Reading the DUF3630 Surface Through an Antibody, One Change at a Time

The target is a DUF3630 family protein from Alteromonadales: MQQINKVDLENNNLLLITFKQMWDQDDISDLSELIFSQFDGARIIEAVTGADRQYYRFNYHNEYLILHFESYSNACWLEPEDQQSSEKIADIGRYLQHNII

The starting antibody, with heavy chain (HC) and light chain (LC) variable domains each numbered sequentially from its first residue: VH: QVQLQQSGAELARPGASVKLSCKASGYTFKTLYISWVKQRTGQGLEWIGENIPSYDEAYHNEKFRGKATLTADKSSSTAYVQLSSLTSEDSAVYFCARTNALKLIDYWGQGTLVTVSA VL: DVLMTQTPLSLPVSLGDQASISCRSSQSYNPGYHDLLLEWYLQKPGQSPKLLIYKISKKNSGVPDRFSGSGSGTDFTLKISRVEAEDLGVYYCFQLKDDRMTFGGGTKLEIK

This is the structural model for those sequences.
């Protein structure tokens, strides 16, 4: 069972998320479910998958945010769609950090 | 056990309004969404919209804007759809269904029949 | 608005036949990408719809192995390897795209 390892907020517009174990493309569905289970109020607008990428575009309290996965680099990050500072990303970061052992 | 219990059948006149209810149990009502789906006799499924109880909002299929008004009461764990200015085209079974953040519709109510007749 | 086109509208089968149902979205994606939130539902007469497949190919709990989902881009398929009597009913595809939750028109699986 995968767990969130670390969450780093940069410039209030980029949330970097790492997991305790390496993951591949087939794991992304479970990782996204883990992340979205940590907070309420996300409304998915679009979820798109490719060979080594997947992203979820969602609304969260009237902000549009994108959760990205890139399997080749084992990267996961959250950013606002318009790339501006976001109090909502900071809030999500705190919810994710709350559930880190 | 998750359960969505819908209100009983409605018989209405053209031009009237009806309010249908969907009472949820077996989970924390405000953490998930309730979608509403229309099905006319012998026809397919149409998504009406969804209640978002956690912040008292609703999102509608544009086709139903002005026809359907979605509300929820967190204290009674109940979602509502009000259908206004009824016509014969509104005669249908109306389902409520629970939707998670990833748009999985995992539990459906039993449906409420609305009949609009002169 | 997003349109989901299902074919065929009616699919008569004999028990034990293979069945294949297609669903096509009116919107296109860049090459190599496709919508992940694509689902299949079965509605038996007098019942509410029930989820069979989600995320294109994942089977819901309790769904027999004879069901499989596939597809990419705008074209998606539900297959039943050997049709049983309990599989009869109307199948609906469902897509979420740009905040639009859209059902296909339905495919009735029925005995010849």

Every structure here is a computed model and every binding effect a prediction drawn from such models; nothing has been measured.

What happens with two changes at once, Y to L at HC position 33 and D to Q at LC position 35? The mutant is a poorer predicted binder, and the parent is kept. HC Y33, in CDR-H1, hydrogen-bonds to the backbone of target A42 and packs against target R43. LC D35, in CDR-L1, only grazes target A47. The mutant's own contacts can't be read reliably, but leucine has no hydroxyl to keep that hydrogen bond, which may be part of the cost.

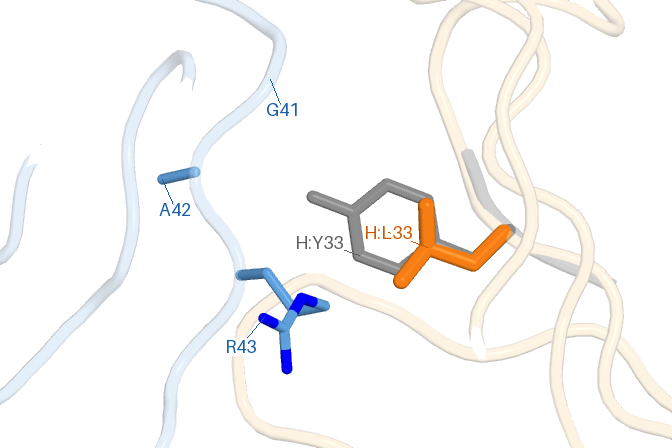
Y to L at HC position 33, with the old side chain gray, the new one orange and target residues G41, A42 and R43 blue; the mutant is laid onto the earlier design's pose. Here and below, any dashes link polar atoms that lie close in one sampled model; the discussion ignores those that don't recur across predictions.

Now take two leucines and make both acidic: L to D at HC position 102 and L to E at LC position 37. How does the mutant fare? It is predicted to bind more weakly than the parent, which stays. HC L102, in CDR-H3, packs among target E33, F36, I44 and Y56, while LC L37, in CDR-L1, packs on target I44 and A47. No dependable pose shows the new contacts. A likely reason is that negative charge suits neither greasy surroundings nor a neighbor like E33.

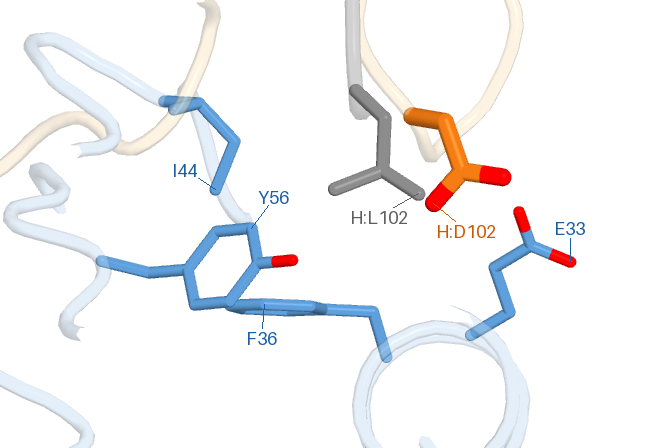
L to D at HC position 102, laid onto the earlier design's pose, with target residues E33, F36, I44 and Y56.

What if HC position 33 goes from Y to V while LC position 98 goes from D to Y? Predicted binding is reduced, and neither change is carried forward. Valine, like leucine, cannot make the tyrosine's side-chain hydrogen bond to target A42. LC D98, in CDR-L3, sits near target E46, a meeting of like charges that tyrosine would remove. The pair still loses, and with the new contacts unresolved, the two effects can't be separated.

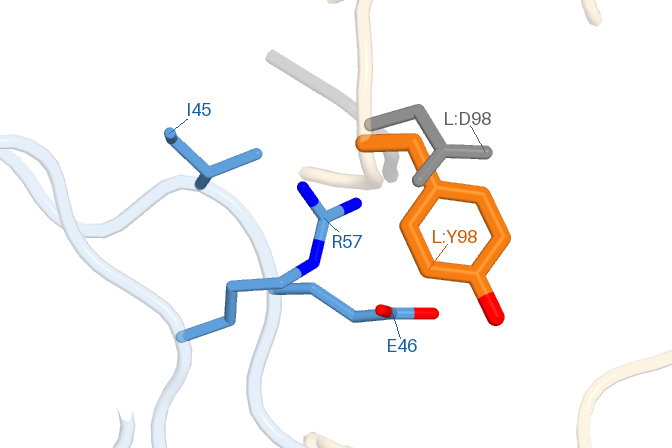
D to Y at LC position 98, laid onto the earlier design's pose, with target residues I45, E46 and R57.

The next mutant differs from the parent by a single oxygen: Y to F at LC position 29. Does that matter? It does, in the prediction: the mutant is a poorer predicted binder, and the parent remains. LC Y29, in CDR-L1, makes only light contact with target E46, and the contacts of its replacement are uncertain. Since the hydroxyl is all that is lost, its polarity near an acidic residue is probably worth something.

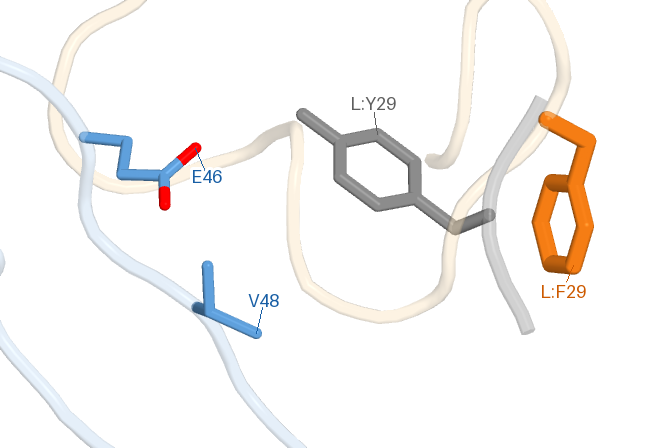
Y to F at LC position 29, with target residues E46 and V48.

LC L37 returns, this time changed alone, from L to F. Can a larger hydrophobic side chain take its place? The prediction says no: the mutant is expected to bind more weakly, so leucine stays. The parent's leucine packs on target I44 and A47. Phenylalanine is also hydrophobic, so greasiness alone is not enough; its bulk may be the trouble, though no trustworthy pose confirms this.

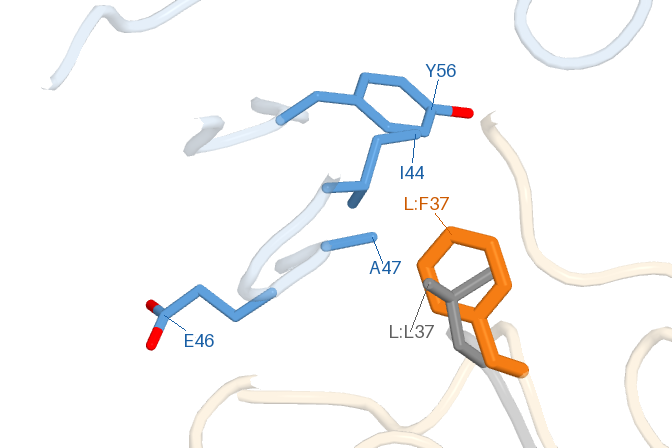
L to F at LC position 37, with target residues I44, E46, A47 and Y56.

Consider A to P at HC position 101 together with K to V at LC position 55. The lysine, in CDR-L2, hydrogen-bonds to target S29 and forms a salt bridge with target E33. What does the pair do? It is a better predicted binder, and both changes go into the new parent. In CDR-H3, HC A101 has only slight contact with target A42 and I44, whereas P101 packs on target F36 and I44. LC V55 gives up the lysine's polar contacts and just brushes S29. The added hydrophobic contact may outweigh that loss, but the two changes were not tested apart.

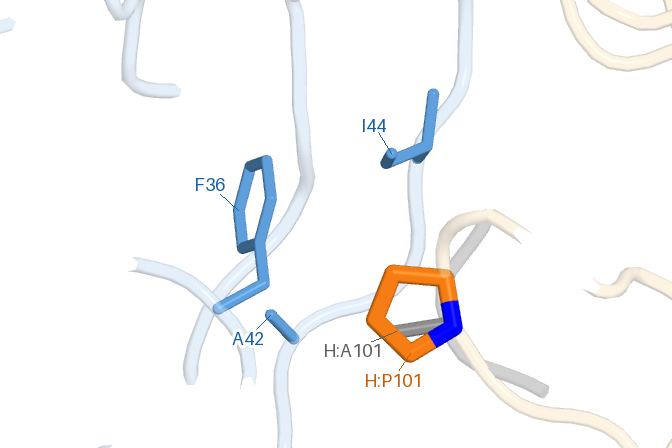
A to P at HC position 101, with target residues F36, A42 and I44.

Would two neighboring tyrosines in CDR-L1 help, D to Y at LC position 35 and L to Y at LC position 36? The mutant is a poorer predicted binder, so the parent holds. LC Y36 keeps everything LC L36 had: the backbone-to-backbone hydrogen bond with target A47 and packing on A47, V48, T49, Q54 and Y56. LC Y35 still hardly meets A47. Elsewhere, LC Y29 gains a hydrogen bond to target E46 and LC K58 gains one to target S29, but HC P101 loses its packing on I44 and LC Y33 loses its packing on T49. Those losses may matter more than the gains.

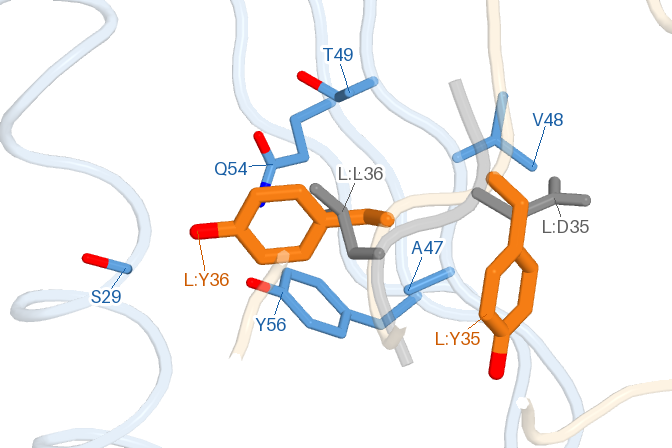
L to Y at LC position 36 and D to Y at LC position 35, with target residues S29, A47, V48, T49, Q54 and Y56.

What follows from Y to T at HC position 55 with L to E at LC position 96? Predicted binding is greatly reduced, and the parent is unchanged. HC Y55, in CDR-H2, packs on target H61; LC L96, in CDR-L3, packs on target I44 and I45. The model can't place the new side chains with confidence. Putting a charge against two isoleucines is a plausible cause, though the shrunken side chain at HC 55 could share the blame.

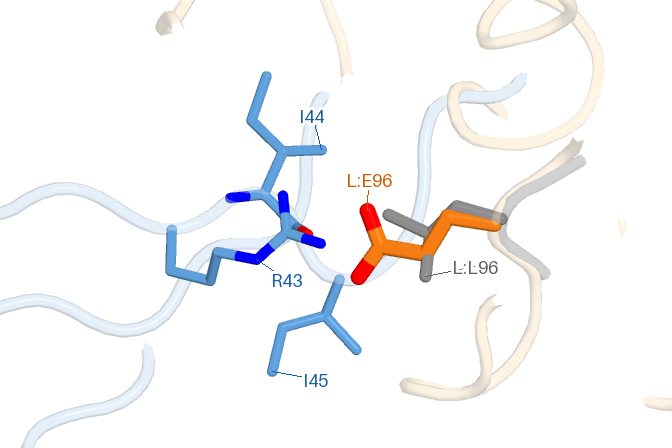
L to E at LC position 96, laid onto the earlier design's pose, with target residues R43, I44 and I45.

Try Y to M at HC position 33 and D to F at LC position 99. Does the balance tip? Predicted binding is essentially unchanged, and the parent is retained. HC Y33 now hydrogen-bonds to the backbone of target G41 and packs on G41 and R43; HC M33 packs on G41 alone. LC F99, in CDR-L3, keeps the backbone-to-backbone hydrogen bond with target I45 and the packing there, and its backbone adds a hydrogen bond to R43. HC K30 also gains a salt bridge with target D40, while HC T31 stops packing on it. Gains and losses seem to cancel.

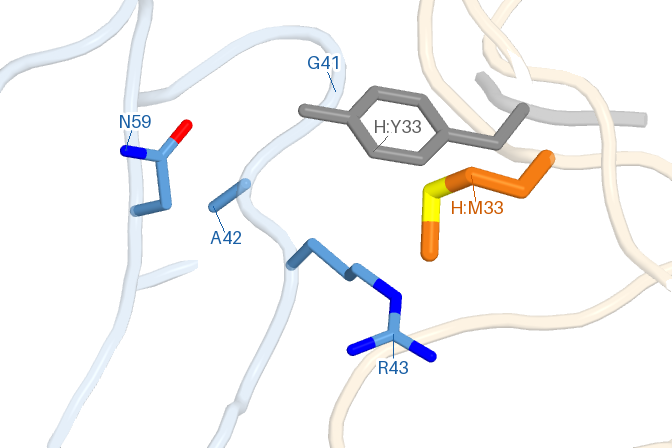
Y to M at HC position 33, with target residues G41, A42, R43 and N59.

Suppose HC position 55 goes from Y to W, with D to S at LC position 35. Is a bigger aromatic worth having? The mutant is predicted to bind about as well as the parent, which therefore stays. HC W55 widens the packing from target H61 to G41, Y60 and H61. LC S35, like the aspartate, barely reaches A47. LC Y29 gains a hydrogen bond to E46, yet LC Y33 loses its packing on T49, which may offset the extra contact.

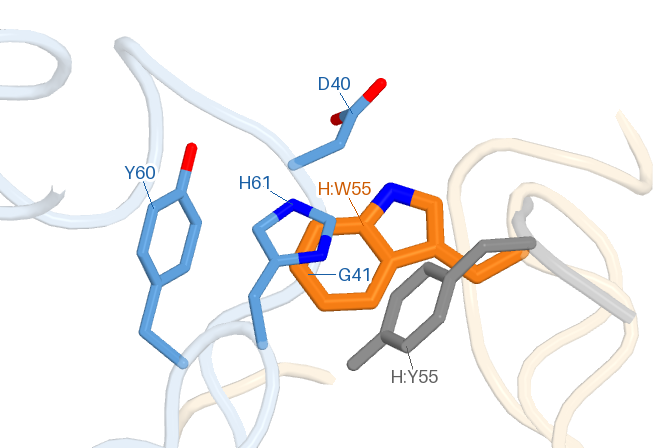
Y to W at HC position 55, the old binder laid onto the new pose, with target residues D40, G41, Y60 and H61.

LC position 98 comes up again, by itself: D to Q. What does a neutral, polar side chain do there? It gives a better predicted binder, and Q98 joins the parent. The aspartate touches target I45 only lightly; the glutamine lightly touches I45, E46 and R57. HC Y55 also gains a hydrogen bond to the backbone of H61. Removing a negative charge near E46 is a reasonable explanation.

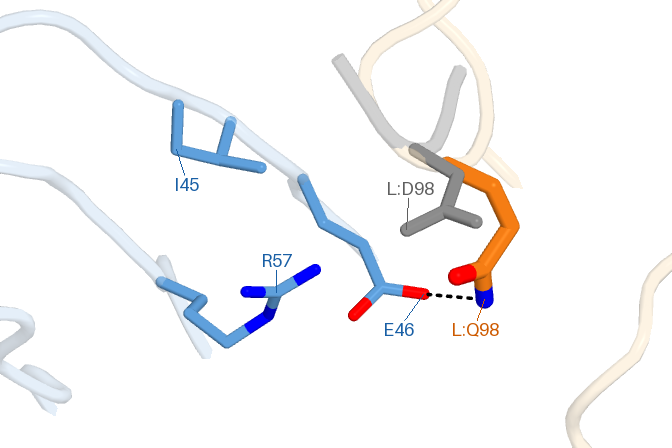
D to Q at LC position 98, with target residues I45, E46 and R57.

LC Y33, in CDR-L1, packs on target V48, T49, G50, R53 and Y55. What if it alone changes from Y to P? The mutant is a far poorer predicted binder, and the tyrosine is kept. The proline's contacts can't be made out with confidence, but it is smaller and not aromatic, so it probably can't cover the same surface.

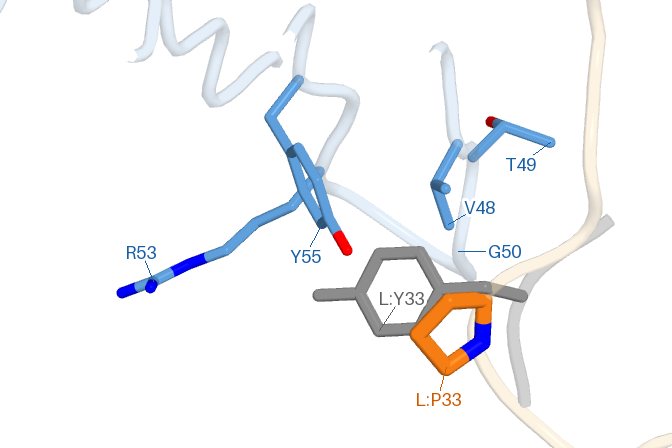
Y to P at LC position 33, with target residues V48, T49, G50, R53 and Y55.

And if LC position 33 goes from Y to E, along with Y to T at HC position 55? The mutant is predicted to bind much more weakly; the parent stands. LC E33 packs only on V48, out of the tyrosine's five partners. HC T55 merely grazes H61 and loses the tyrosine's hydrogen bonds to the backbone of G41 and H61. Lost aromatic surface at both sites fits the result, without showing which site costs more.

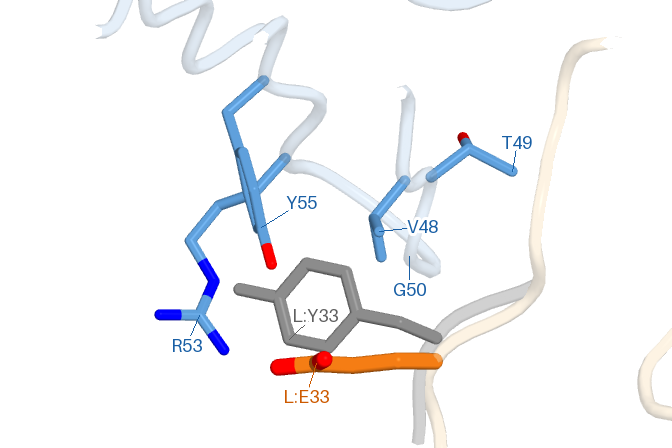
Y to E at LC position 33, with target residues V48, T49, G50, R53 and Y55.

What about Y to W at HC position 33 with M to R at LC position 101? Predicted binding is improved, and both changes are carried forward. HC W33 hydrogen-bonds to the backbone of target A42 and still packs on R43. LC R101, in CDR-L3, hydrogen-bonds to the backbone of I44, although it brings a positive charge close to R43. HC Y55 loses its hydrogen bond to H61, and HC L102 its packing on I44. The new polar contact at LC 101 may help, but the pair was not split.

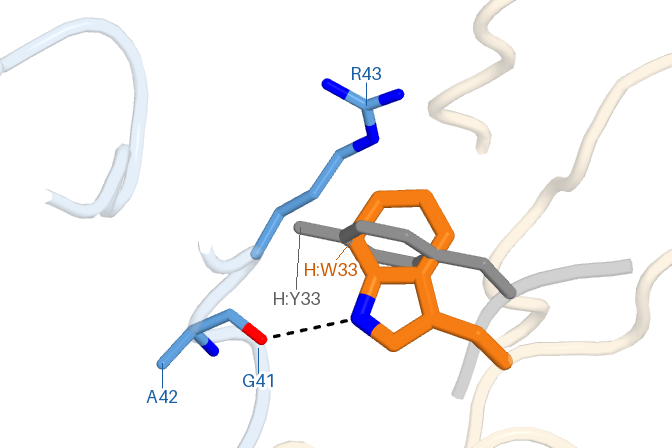
Y to W at HC position 33, with target residues G41, A42 and R43.

Two subtle swaps in CDR-L1 come next: H to Q at LC position 34 and L to I at LC position 37. How much can they matter? A great deal: the mutant is a far poorer predicted binder, and the parent is kept. LC Q34 preserves the backbone-to-backbone hydrogen bond with target T49, but LC I37 packs only on A47, no longer on I44. HC P101 also loses F36, and HC L102 loses S32. The shift in hydrophobic packing is a likely contributor, though it hardly accounts for so large a drop.

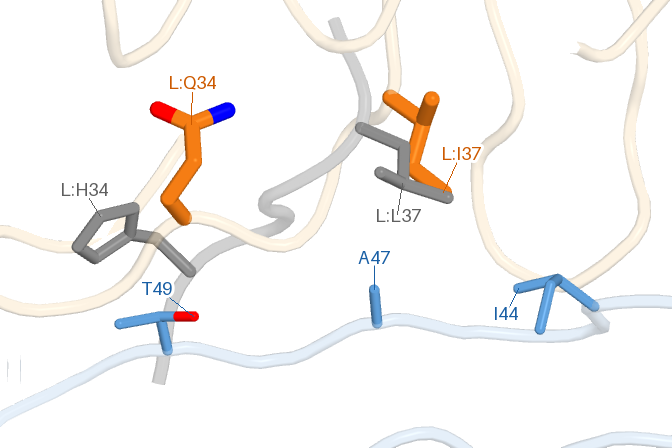
H to Q at LC position 34 and L to I at LC position 37, with target residues I44, A47 and T49.

Does LC Y33 tolerate glutamate with a different partner, Y to E at position 33 and V to K at LC position 55? Predicted binding again falls sharply, and neither change is accepted. The parent's tyrosine packs on V48, T49, G50 and Y55; its valine has only a faint contact with S29. No new contact is resolved well enough to interpret. Swapping an aromatic for a charge at position 33 is the likelier problem, but restoring the lysine at 55 is not cleared.

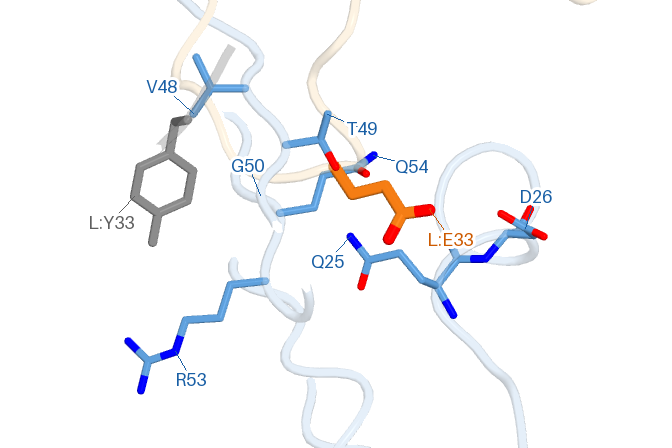
Y to E at LC position 33, laid onto the earlier design's pose, with target residues Q25, D26, V48, T49, G50, R53 and Q54.

Finally, HC T31, in CDR-H1, packs on target D40. What if it changes from T to K, opposite in charge to that aspartate, with H to Q at LC position 34? The mutant is predicted to bind far more weakly, and the parent stays. Simple charge matching would suggest otherwise, and without a reliable pose the contacts don't explain the result.

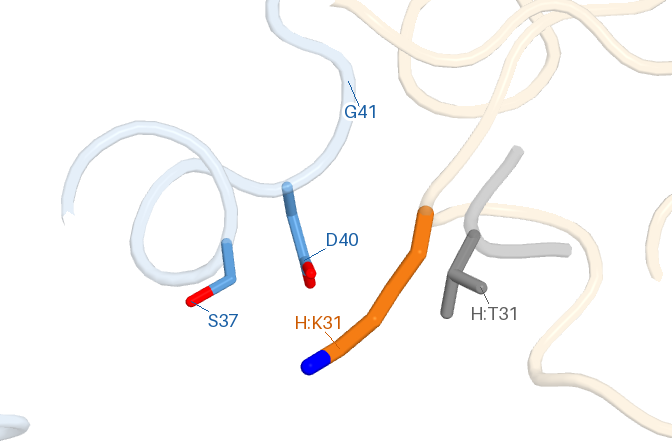
T to K at HC position 31, with target residues S37, D40 and G41.

The last parent is therefore the best design overall, carrying W33 and P101 in HC and V55, Q98 and R101 in LC, and it is a far better predicted binder than the starting antibody: VH: QVQLQQSGAELARPGASVKLSCKASGYTFKTLWISWVKQRTGQGLEWIGENIPSYDEAYHNEKFRGKATLTADKSSSTAYVQLSSLTSEDSAVYFCARTNPLKLIDYWGQGTLVTVSA VL: DVLMTQTPLSLPVSLGDQASISCRSSQSYNPGYHDLLLEWYLQKPGQSPKLLIYVISKKNSGVPDRFSGSGSGTDFTLKISRVEAEDLGVYYCFQLKQDRRTFGGGTKLEIK

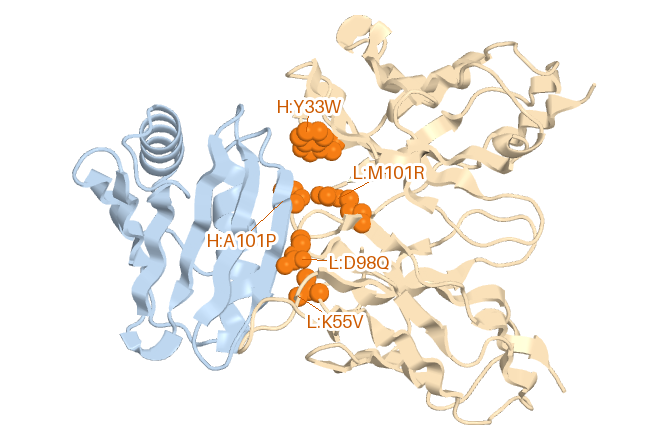
The whole final complex, with the target pale blue, the binder pale orange and the side chains that differ from the start shown as orange spheres.

What does this target want from a binder? The predictions favor an aromatic at LC 33, spread over target V48, T49, G50 and Y55; proline alone fails badly there, and glutamate does so in two different pairings. They favor leucine at LC 37 against I44 and A47, since phenylalanine alone does worse, as do glutamate and isoleucine in pairs. They favor tyrosine over phenylalanine at LC 29, and neutral, polar glutamine over aspartate at LC 98, near target E46.

Other lessons are less certain because changes came together. HC 33 seems to suit an aromatic that hydrogen-bonds and packs on R43: tryptophan appears in an improved pair, leucine and valine in poorer ones, yet methionine in an unchanged one. HC 55 accepts tyrosine or tryptophan, while threonine appears only in poor pairs. Proline at HC 101 and arginine at LC 101 each arrive in a winning pair. Hydrophobic side chains look sensible at HC 102 and LC 96, facing I44 or its neighbors.

What to avoid, on these predictions, is acidic side chains against the hydrophobic patch around F36, I44 and I45, and small or charged replacements for the tyrosine at LC 33. Glutamine at LC 34 deserves caution too, as both pairs containing it do far worse, for reasons the contacts leave open.